# Designing an antibody against a YjgF-like protein

The surface covered by this binder spans a loop near the target's N-terminus, a second loop farther along the chain, and neighboring helices rich in charged side chains. The target is a YjgF-like protein from the leotiomyceta fungi, and the binder is an antibody Fv with a heavy and a light chain.

Target sequence: MKAISPTRAPATIGPYVHAIVHKDLVFTTACIPLDPESMKLVPGDAETQLRRIFENLKIILGEAGTTLDRIIKQNVYLTDFEGQFEAFNKVSREYLGEHKPARATMRVLGLPKGAEMGVDVVVAMPE

Starting antibody: VH: QVQLQQSGAELVRPGTSVKVSCKASGYLKDFPLTEWIKQRPGQGLEWIGVINTYTGRPNYNEKFRVKATLTADKSSSTAYMQLSSLTSDDSAVYFCARNRFAYWGQGTLVTVSA VL: DIVMTQAAPSVPVTPGESVSISCRSSKSLLYGSRNAQIFWFLQRPGQSPQVLIYRVSNRASGVPDRFSGSGSGTAFTLRISRVEAEDVGVYYCMQSELEPLTFGSGTRLEIK

In silico complex, binder last:
Amino acid sequence: MKAISPTRAPATIGPYVHAIVHKDLVFTTACIPLDPESMKLVPGDAETQLRRIFENLKIILGEAGTTLDRIIKQNVYLTDFEGQFEAFNKVSREYLGEHKPARATMRVLGLPKGAEMGVDVVVAMPE
Amino acid sequence: QVQLQQSGAELVRPGTSVKVSCKASGYLKDFPLTEWIKQRPGQGLEWIGVINTYTGRPNYNEKFRVKATLTADKSSSTAYMQLSSLTSDDSAVYFCARNRFAYWGQGTLVTVSA
Amino acid sequence: DIVMTQAAPSVPVTPGESVSISCRSSKSLLYGSRNAQIFWFLQRPGQSPQVLIYRVSNRASGVPDRFSGSGSGTAFTLRISRVEAEDVGVYYCMQSELEPLTFGSGTRLEIK
């Protein structure tokens, strides 16, 4: 197994890595909308925060040697499901285009640092 | 005052090493990702690598992995680049940049001369 | 490595006219135009590069609105309308989507 710790991703705040590569699969940490340099949640509406999440995922996947269009599974964590679900669909379509991964979307009571949304993914390595 | 201040020009002999510094002031201290870029005279731009001055973690363009060593001093928000085993191909202006390339240092001219 | 190609090494322009500078990537950057990490820089002689455009089409602070960027996939364009004498210099595109970050070879804007 190979650990992924990108220079450009938000620093980890506990005993975990940004991703593990095992064989042809990549398993990421749940990304929250942290600015990688300030380590603060980005301000703004749900779409703005979700774009930050996807940019953080791109950093991690790029270091692992893969891309967003190879996502197999998304796990989506929302604290305000009714207010955030359509924003997530819109931003995910923006980043993934025609690619449609398997997805679990769920309401959670809380996320680290008071984040309102989080996403982790399982991704295929390129052949 | 907000700026990236680089160390002064260097005239050095082949086979030696040189260390260039890049100090951030003002709110640039909140943007610890520091990029290093090479430009030979009359030539284009080449990315050398990046260092997070807060964590000390670098990443390199593989082309420069043996040539360059990036380090940082967190307390002074200063990034350093050491170039080793200098040859005439290393003669260039070296820039640092922060805040997603919104701010650039003034450049450090390194001249490698026998 | 993603190769960024600026096919024109120079572009002549008459002051007051518009010009476009092209940049192509060797690999598709299909995250949509606003999500691709494409930069445009201007470097005047003896100076550090100055960012003009980030994320394909966003103007950096203080950059006049006569500069605009567009493109998606593998093709990106910087447009300069009403060119002024201060616009002369070398224009570089850059991608920061994948490391290593790579610059185009540059396009010199020249007043004819």

All structures and binding effects here come from computer models and have not been tested in the laboratory. Each candidate is compared with the template, meaning the best design up to that point. Residues are numbered sequentially along each chain, without an antibody numbering scheme, and those marked heavy or light belong to the binder.

## 1. Heavy R100->Y

Heavy R100, in CDR-H3, only grazes target D35 and E37. What happens when an aromatic ring replaces this arginine?

Predicted affinity decreases, and the candidate is set aside. The model cannot place it reliably, so its contacts are unknown. Even a loosely held positive charge may be useful beside two acidic residues.

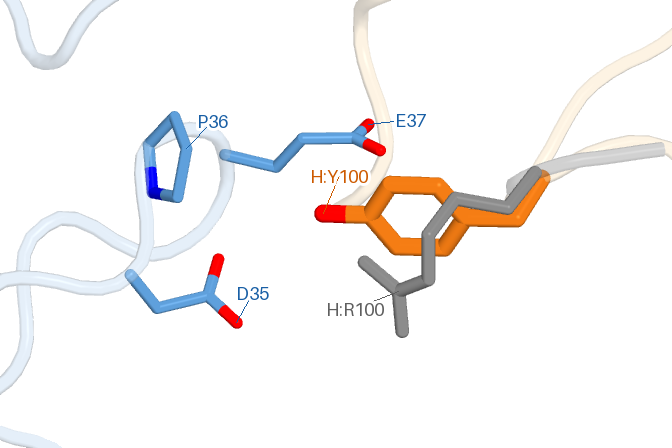
Heavy R100->Y near target D35, P36 and E37, with the old side chain gray, the new one orange and the target's residues blue. The close-ups each come from a single predicted structure, whose polar contacts are dashed; some don't hold up in repeat predictions, and the text doesn't count them.

## 2. Heavy R57->L and N59->I

In CDR-H2, heavy R57 brushes target T7, and heavy N59 brushes T7 and E63. Does this edge of the site suit two hydrophobic side chains?

Predicted binding is much weaker, with no dependable pose to inspect. The pair may fit poorly in a polar setting or disturb the strand whose heavy P58 hydrogen-bonds to target T7 through its backbone. Neither substitution can be blamed individually.

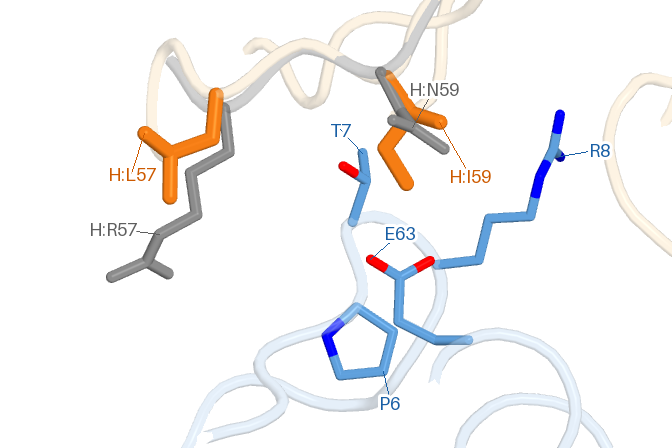
Heavy R57->L and N59->I, laid onto the template's pose, near target P6, T7, R8 and E63.

## 3. Heavy T53->P and light N35->H

Heavy T53, in CDR-H2, has no lasting contact with the target. Light N35, in CDR-L1, hydrogen-bonds to target E94 and rests against Y95. How do proline and histidine fare in their places?

The candidate scores below the template, and its placement is uncertain. Proline could distort CDR-H2, or histidine could upset the hydrogen bond, but the pairing leaves the cause open.

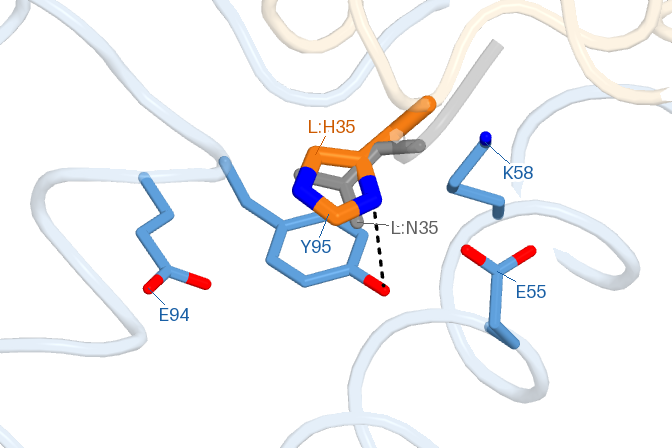
Light N35->H beside target E55, K58, E94 and Y95.

## 4. Light Y31->L

The ring of light Y31, in CDR-L1, lies against target K58. Does it matter if this side chain becomes smaller and aliphatic?

Predicted binding is essentially unchanged, so the template stays. Leucine settles against target Y95 instead, and one nonpolar contact may simply make up for the other.

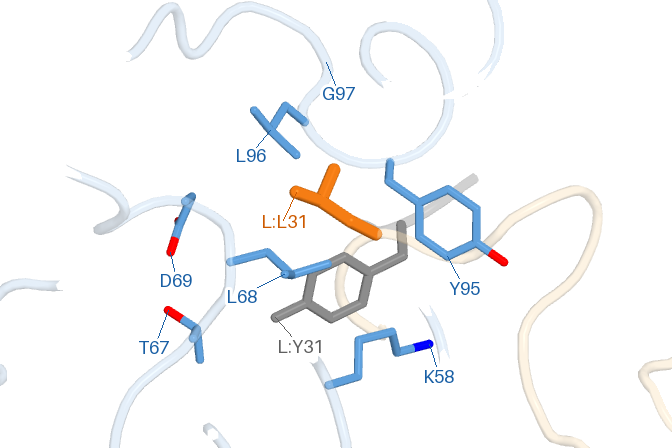
Light Y31->L among target K58, T67, L68, Y95 and their neighbors.

## 5. Heavy F31->H

Heavy F31, in CDR-H1, leans on target E37. What does a more polar ring do here?

The candidate scores about level with the template and is not kept. Histidine also leans on E37, which suggests that either ring can supply the contact.

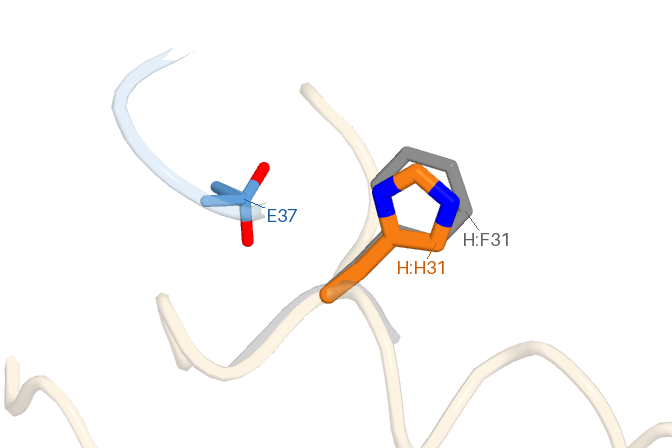
Heavy F31->H next to target E37.

## 6. Heavy E35->G and R100->K

Heavy E35, in CDR-H1, forms a salt bridge with target R8, while heavy R100 skims target D35 and E37. How does the antibody respond to removing the first side chain and exchanging the second for another base?

Predicted affinity decreases, and no trustworthy pose emerges. Glycine cannot form the salt bridge, making that loss a plausible cause, although lysine may also be a poor stand-in for arginine.

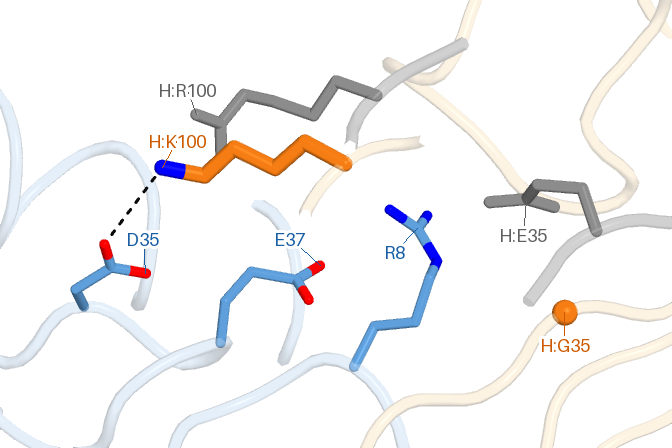
Heavy E35->G and R100->K with target R8, D35 and E37.

## 7. Heavy N99->Y

Heavy N99, in CDR-H3, makes no consistent contact with the target. What comes of putting a large aromatic side chain there?

Predicted binding is reduced. The complex is too uncertain for contacts to explain why, though tyrosine might crowd the surrounding antibody loops.

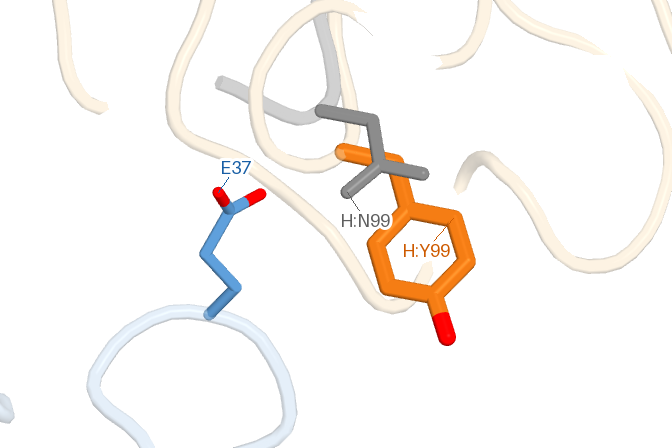
Heavy N99->Y near target E37.

## 8. Heavy P32->H and N99->L

Heavy P32, in CDR-H1, sits against target E37, while heavy N99 has no steady partner on the target. What follows when they become histidine and leucine?

Predicted binding is stronger, and this candidate becomes the template. Heavy H32 makes a backbone-to-backbone hydrogen bond with target E37 and rests on S38, whereas heavy L99 only grazes E37. Elsewhere, heavy N52 bonds to the backbone of target T7, heavy Y54 meets A11, and light L101 meets R8, while heavy L33 loses touch with T7.

Proline lacks a backbone NH and restricts a loop's shape, so replacing it may permit the new backbone pairing. Still, the gain belongs to both substitutions together.

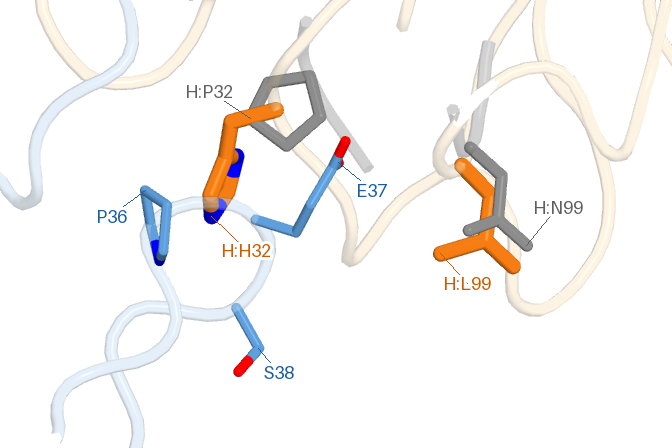
Heavy P32->H and N99->L beside target P36, E37 and S38.

## 9. Heavy R100->Y

In the new template, heavy R100 forms a salt bridge with target D35 and lies along E37. How does tyrosine fare in this setting?

Predicted affinity again decreases. Tyrosine hydrogen-bonds to D35 and still covers E37, and light Y31 gains contacts with target K58 and the L68 backbone. A neutral hydrogen bond apparently cannot replace the attraction between arginine and this acidic loop, so arginine stays.

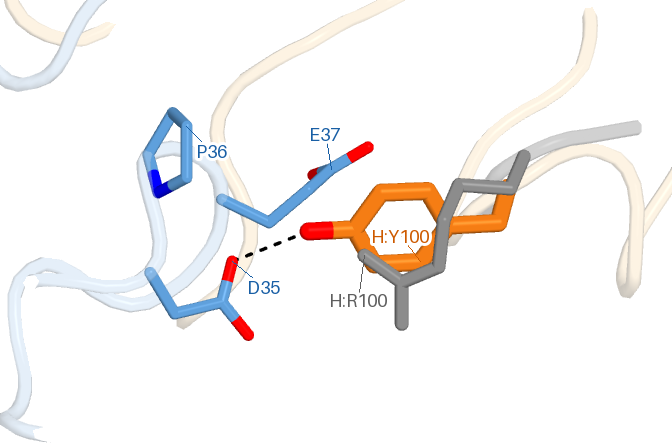
Heavy R100->Y facing target D35, P36 and E37.

## 10. Heavy H32->P and light E99->D

Heavy H32 pairs with the backbone of target E37 and touches S38. Light E99, in CDR-L3, forms a salt bridge with target R8 but also lies near the like-charged E63. What is the effect of restoring proline and shortening the acid?

The candidate scores far below the template and cannot be positioned with confidence. Proline may break the backbone pairing, and aspartate may fall short of R8. Either or both could account for the large loss.

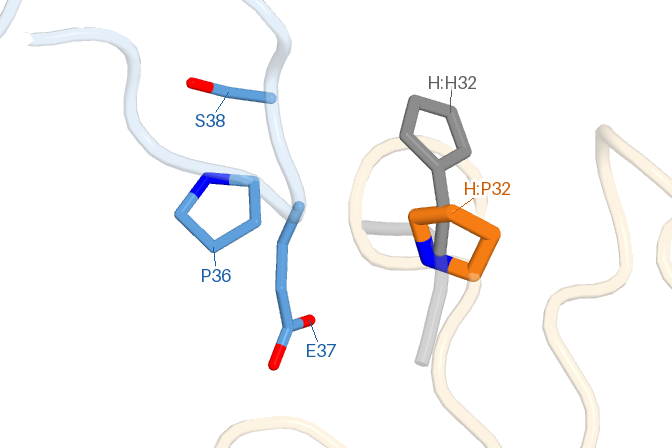
Heavy H32->P near target P36, E37 and S38.

## 11. Light G32->N

Light G32, in CDR-L1, lies at the fringe of target E94 and Y95. Does adding a polar side chain make a difference?

Predicted binding is about the same, and glycine is retained. Asparagine only brushes E94, apparently adding little to the interface.

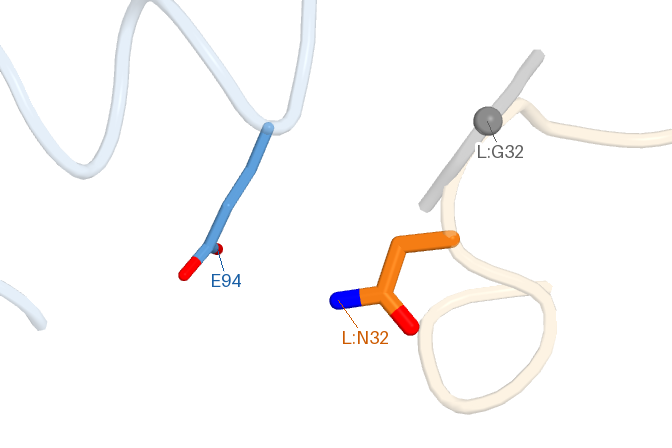
Light G32->N near target E94, with the old binder laid onto the new pose.

## 12. Light L30->G and N35->H

Light L30, in CDR-L1, has no regular contact with the target. Light N35 now hydrogen-bonds to target E94 and Y95 and rests on the latter. How do glycine and histidine compare?

Predicted affinity holds roughly steady, leaving the template in place. Glycine makes no lasting contact either. Histidine keeps a hydrogen bond to E94 and lies against it and target R51, while light Y31 reaches target L68. These contacts may offset those lost at Y95.

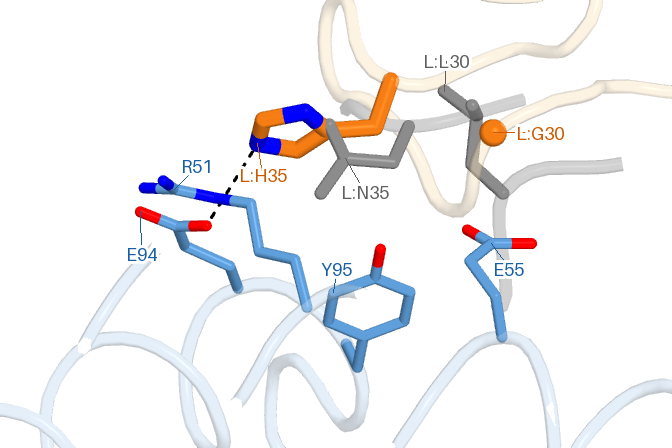
Light L30->G and N35->H with target R51, E55, E94 and Y95.

## 13. Heavy T55->N

Heavy T55, in CDR-H2, sits against target A11. What happens when this branched side chain gives way to an amide?

Predicted affinity increases, and the substitution is carried forward. Asparagine has only a faint contact with A11, while light Y31 regains its contact with target K58. The local contacts do not explain the gain; asparagine may better suit the turn of the loop.

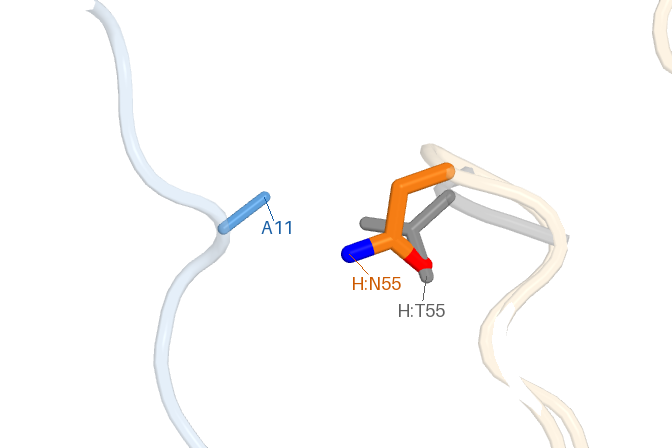
Heavy T55->N beside target A11.

## 14. Heavy P58->T and light N35->H

The backbone of heavy P58 hydrogen-bonds to target T7. In this template, light N35 only skims target E55, K58 and Y95. Where do threonine and histidine leave the design?

Predicted binding is weaker. Threonine preserves the bond to T7, and histidine hydrogen-bonds to target K58, E94 and Y95. Light L30 and Y31 also gain contacts with target T67 and L68, respectively, but heavy N52 no longer nestles against T7. Loosening around T7 may outweigh the additions, although neither substitution is isolated. A longer list of contacts need not mean a better design.

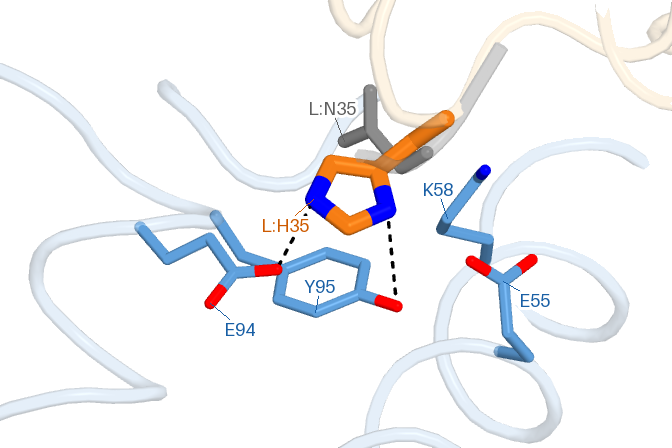
Light N35->H among target E55, K58, E94 and Y95.

## 15. Heavy F31->M and L99->N

Heavy F31 now covers target E37 and S38, and heavy L99 just reaches E37. What results from a flexible methionine at the first position and the original asparagine at the second?

Predicted binding is improved, making this the new template. Both residues keep much the same contacts as their predecessors. Farther away, light R34 gains a salt bridge with target E94, and light N35 gains a hydrogen bond to Y95. A small shift of the whole Fv could be responsible, but the credit cannot be divided. Leucine at heavy 99 is evidently dispensable in this combination.

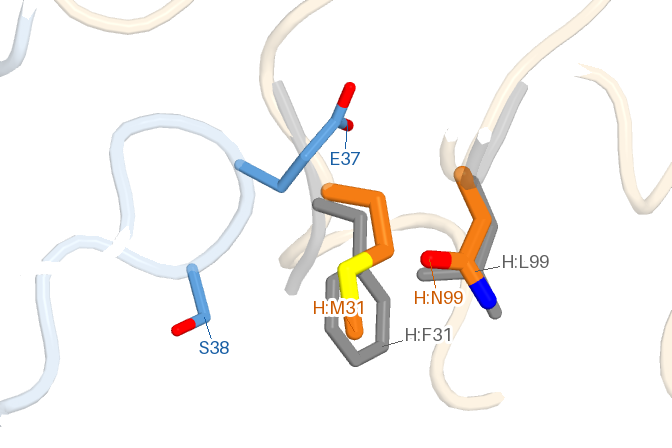
Heavy F31->M and L99->N near target E37 and S38.

## 16. Heavy M31->K and light N35->H

Heavy M31 rests on target E37 and S38. Light N35 hydrogen-bonds to target E94 and Y95 and, through backbone, to K58. How does a lysine beside the acidic loop work together with histidine at the helices?

The candidate scores below the template and is dropped. Lysine makes only glancing contact with E37 and S38 and forms no salt bridge. Histidine keeps the bonds to E94 and Y95 but loses the one to K58. Either loss could matter.

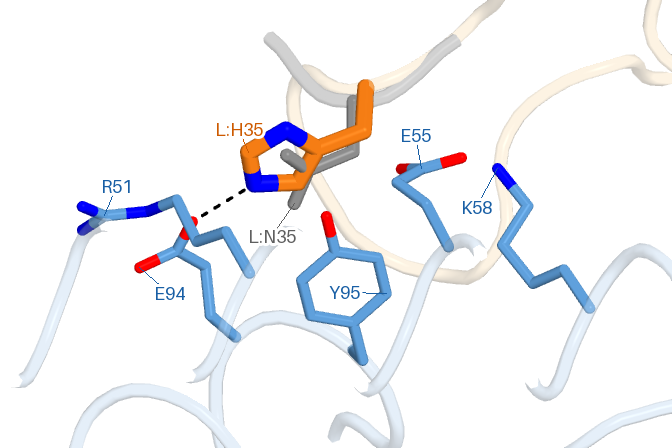
Light N35->H with target R51, E55, K58, E94 and Y95.

## The resulting design and what the target favors

The best design is candidate 15, which differs from the start by heavy F31->M, P32->H and T55->N. Its predicted binding is much stronger than the starting antibody's, and its modeled interface is moderately confident.

Final antibody: VH: QVQLQQSGAELVRPGTSVKVSCKASGYLKDMHLTEWIKQRPGQGLEWIGVINTYNGRPNYNEKFRVKATLTADKSSSTAYMQLSSLTSDDSAVYFCARNRFAYWGQGTLVTVSA VL: DIVMTQAAPSVPVTPGESVSISCRSSKSLLYGSRNAQIFWFLQRPGQSPQVLIYRVSNRASGVPDRFSGSGSGTAFTLRISRVEAEDVGVYYCMQSELEPLTFGSGTRLEIK

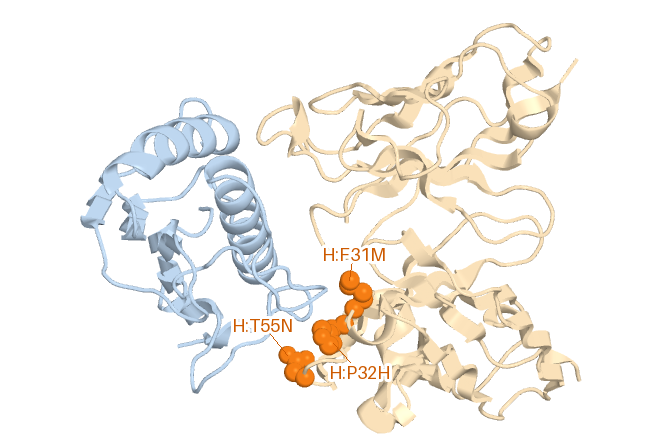
The whole final complex, with the target pale blue, the binder pale orange and the side chains that differ from the start as orange spheres.

At the target's N-terminal loop, the predictions favor keeping glutamates at heavy 35 and light 99 to pair with R8, flanked by the nonpolar heavy L33, heavy V50 and light L101. Heavy N52 and P58 hydrogen-bond to target T7, and heavy Y54 covers A11 and M39. Nearby, asparagine is preferred to threonine at heavy 55.

At the acidic loop, the predictions favor arginine at heavy 100 for target D35, histidine at heavy 32 with its backbone paired to E37, and an uncharged side chain such as methionine at heavy 31. At the helices, the model pairs light E97 with target K58 and light R34 with E94, with light N35 and Q37 supplying hydrogen bonds. Light 31 and 32 tolerate the substitutions tried.

The predictions argue against tyrosine at heavy 99 or 100. On evidence from paired substitutions only, they also discourage removing or shortening the acids around target R8, returning proline to heavy 32, and making heavy 57 and 59 hydrophobic. Histidine at light 35, never tried alone, appears in no improved candidate, so asparagine remains the better-supported choice.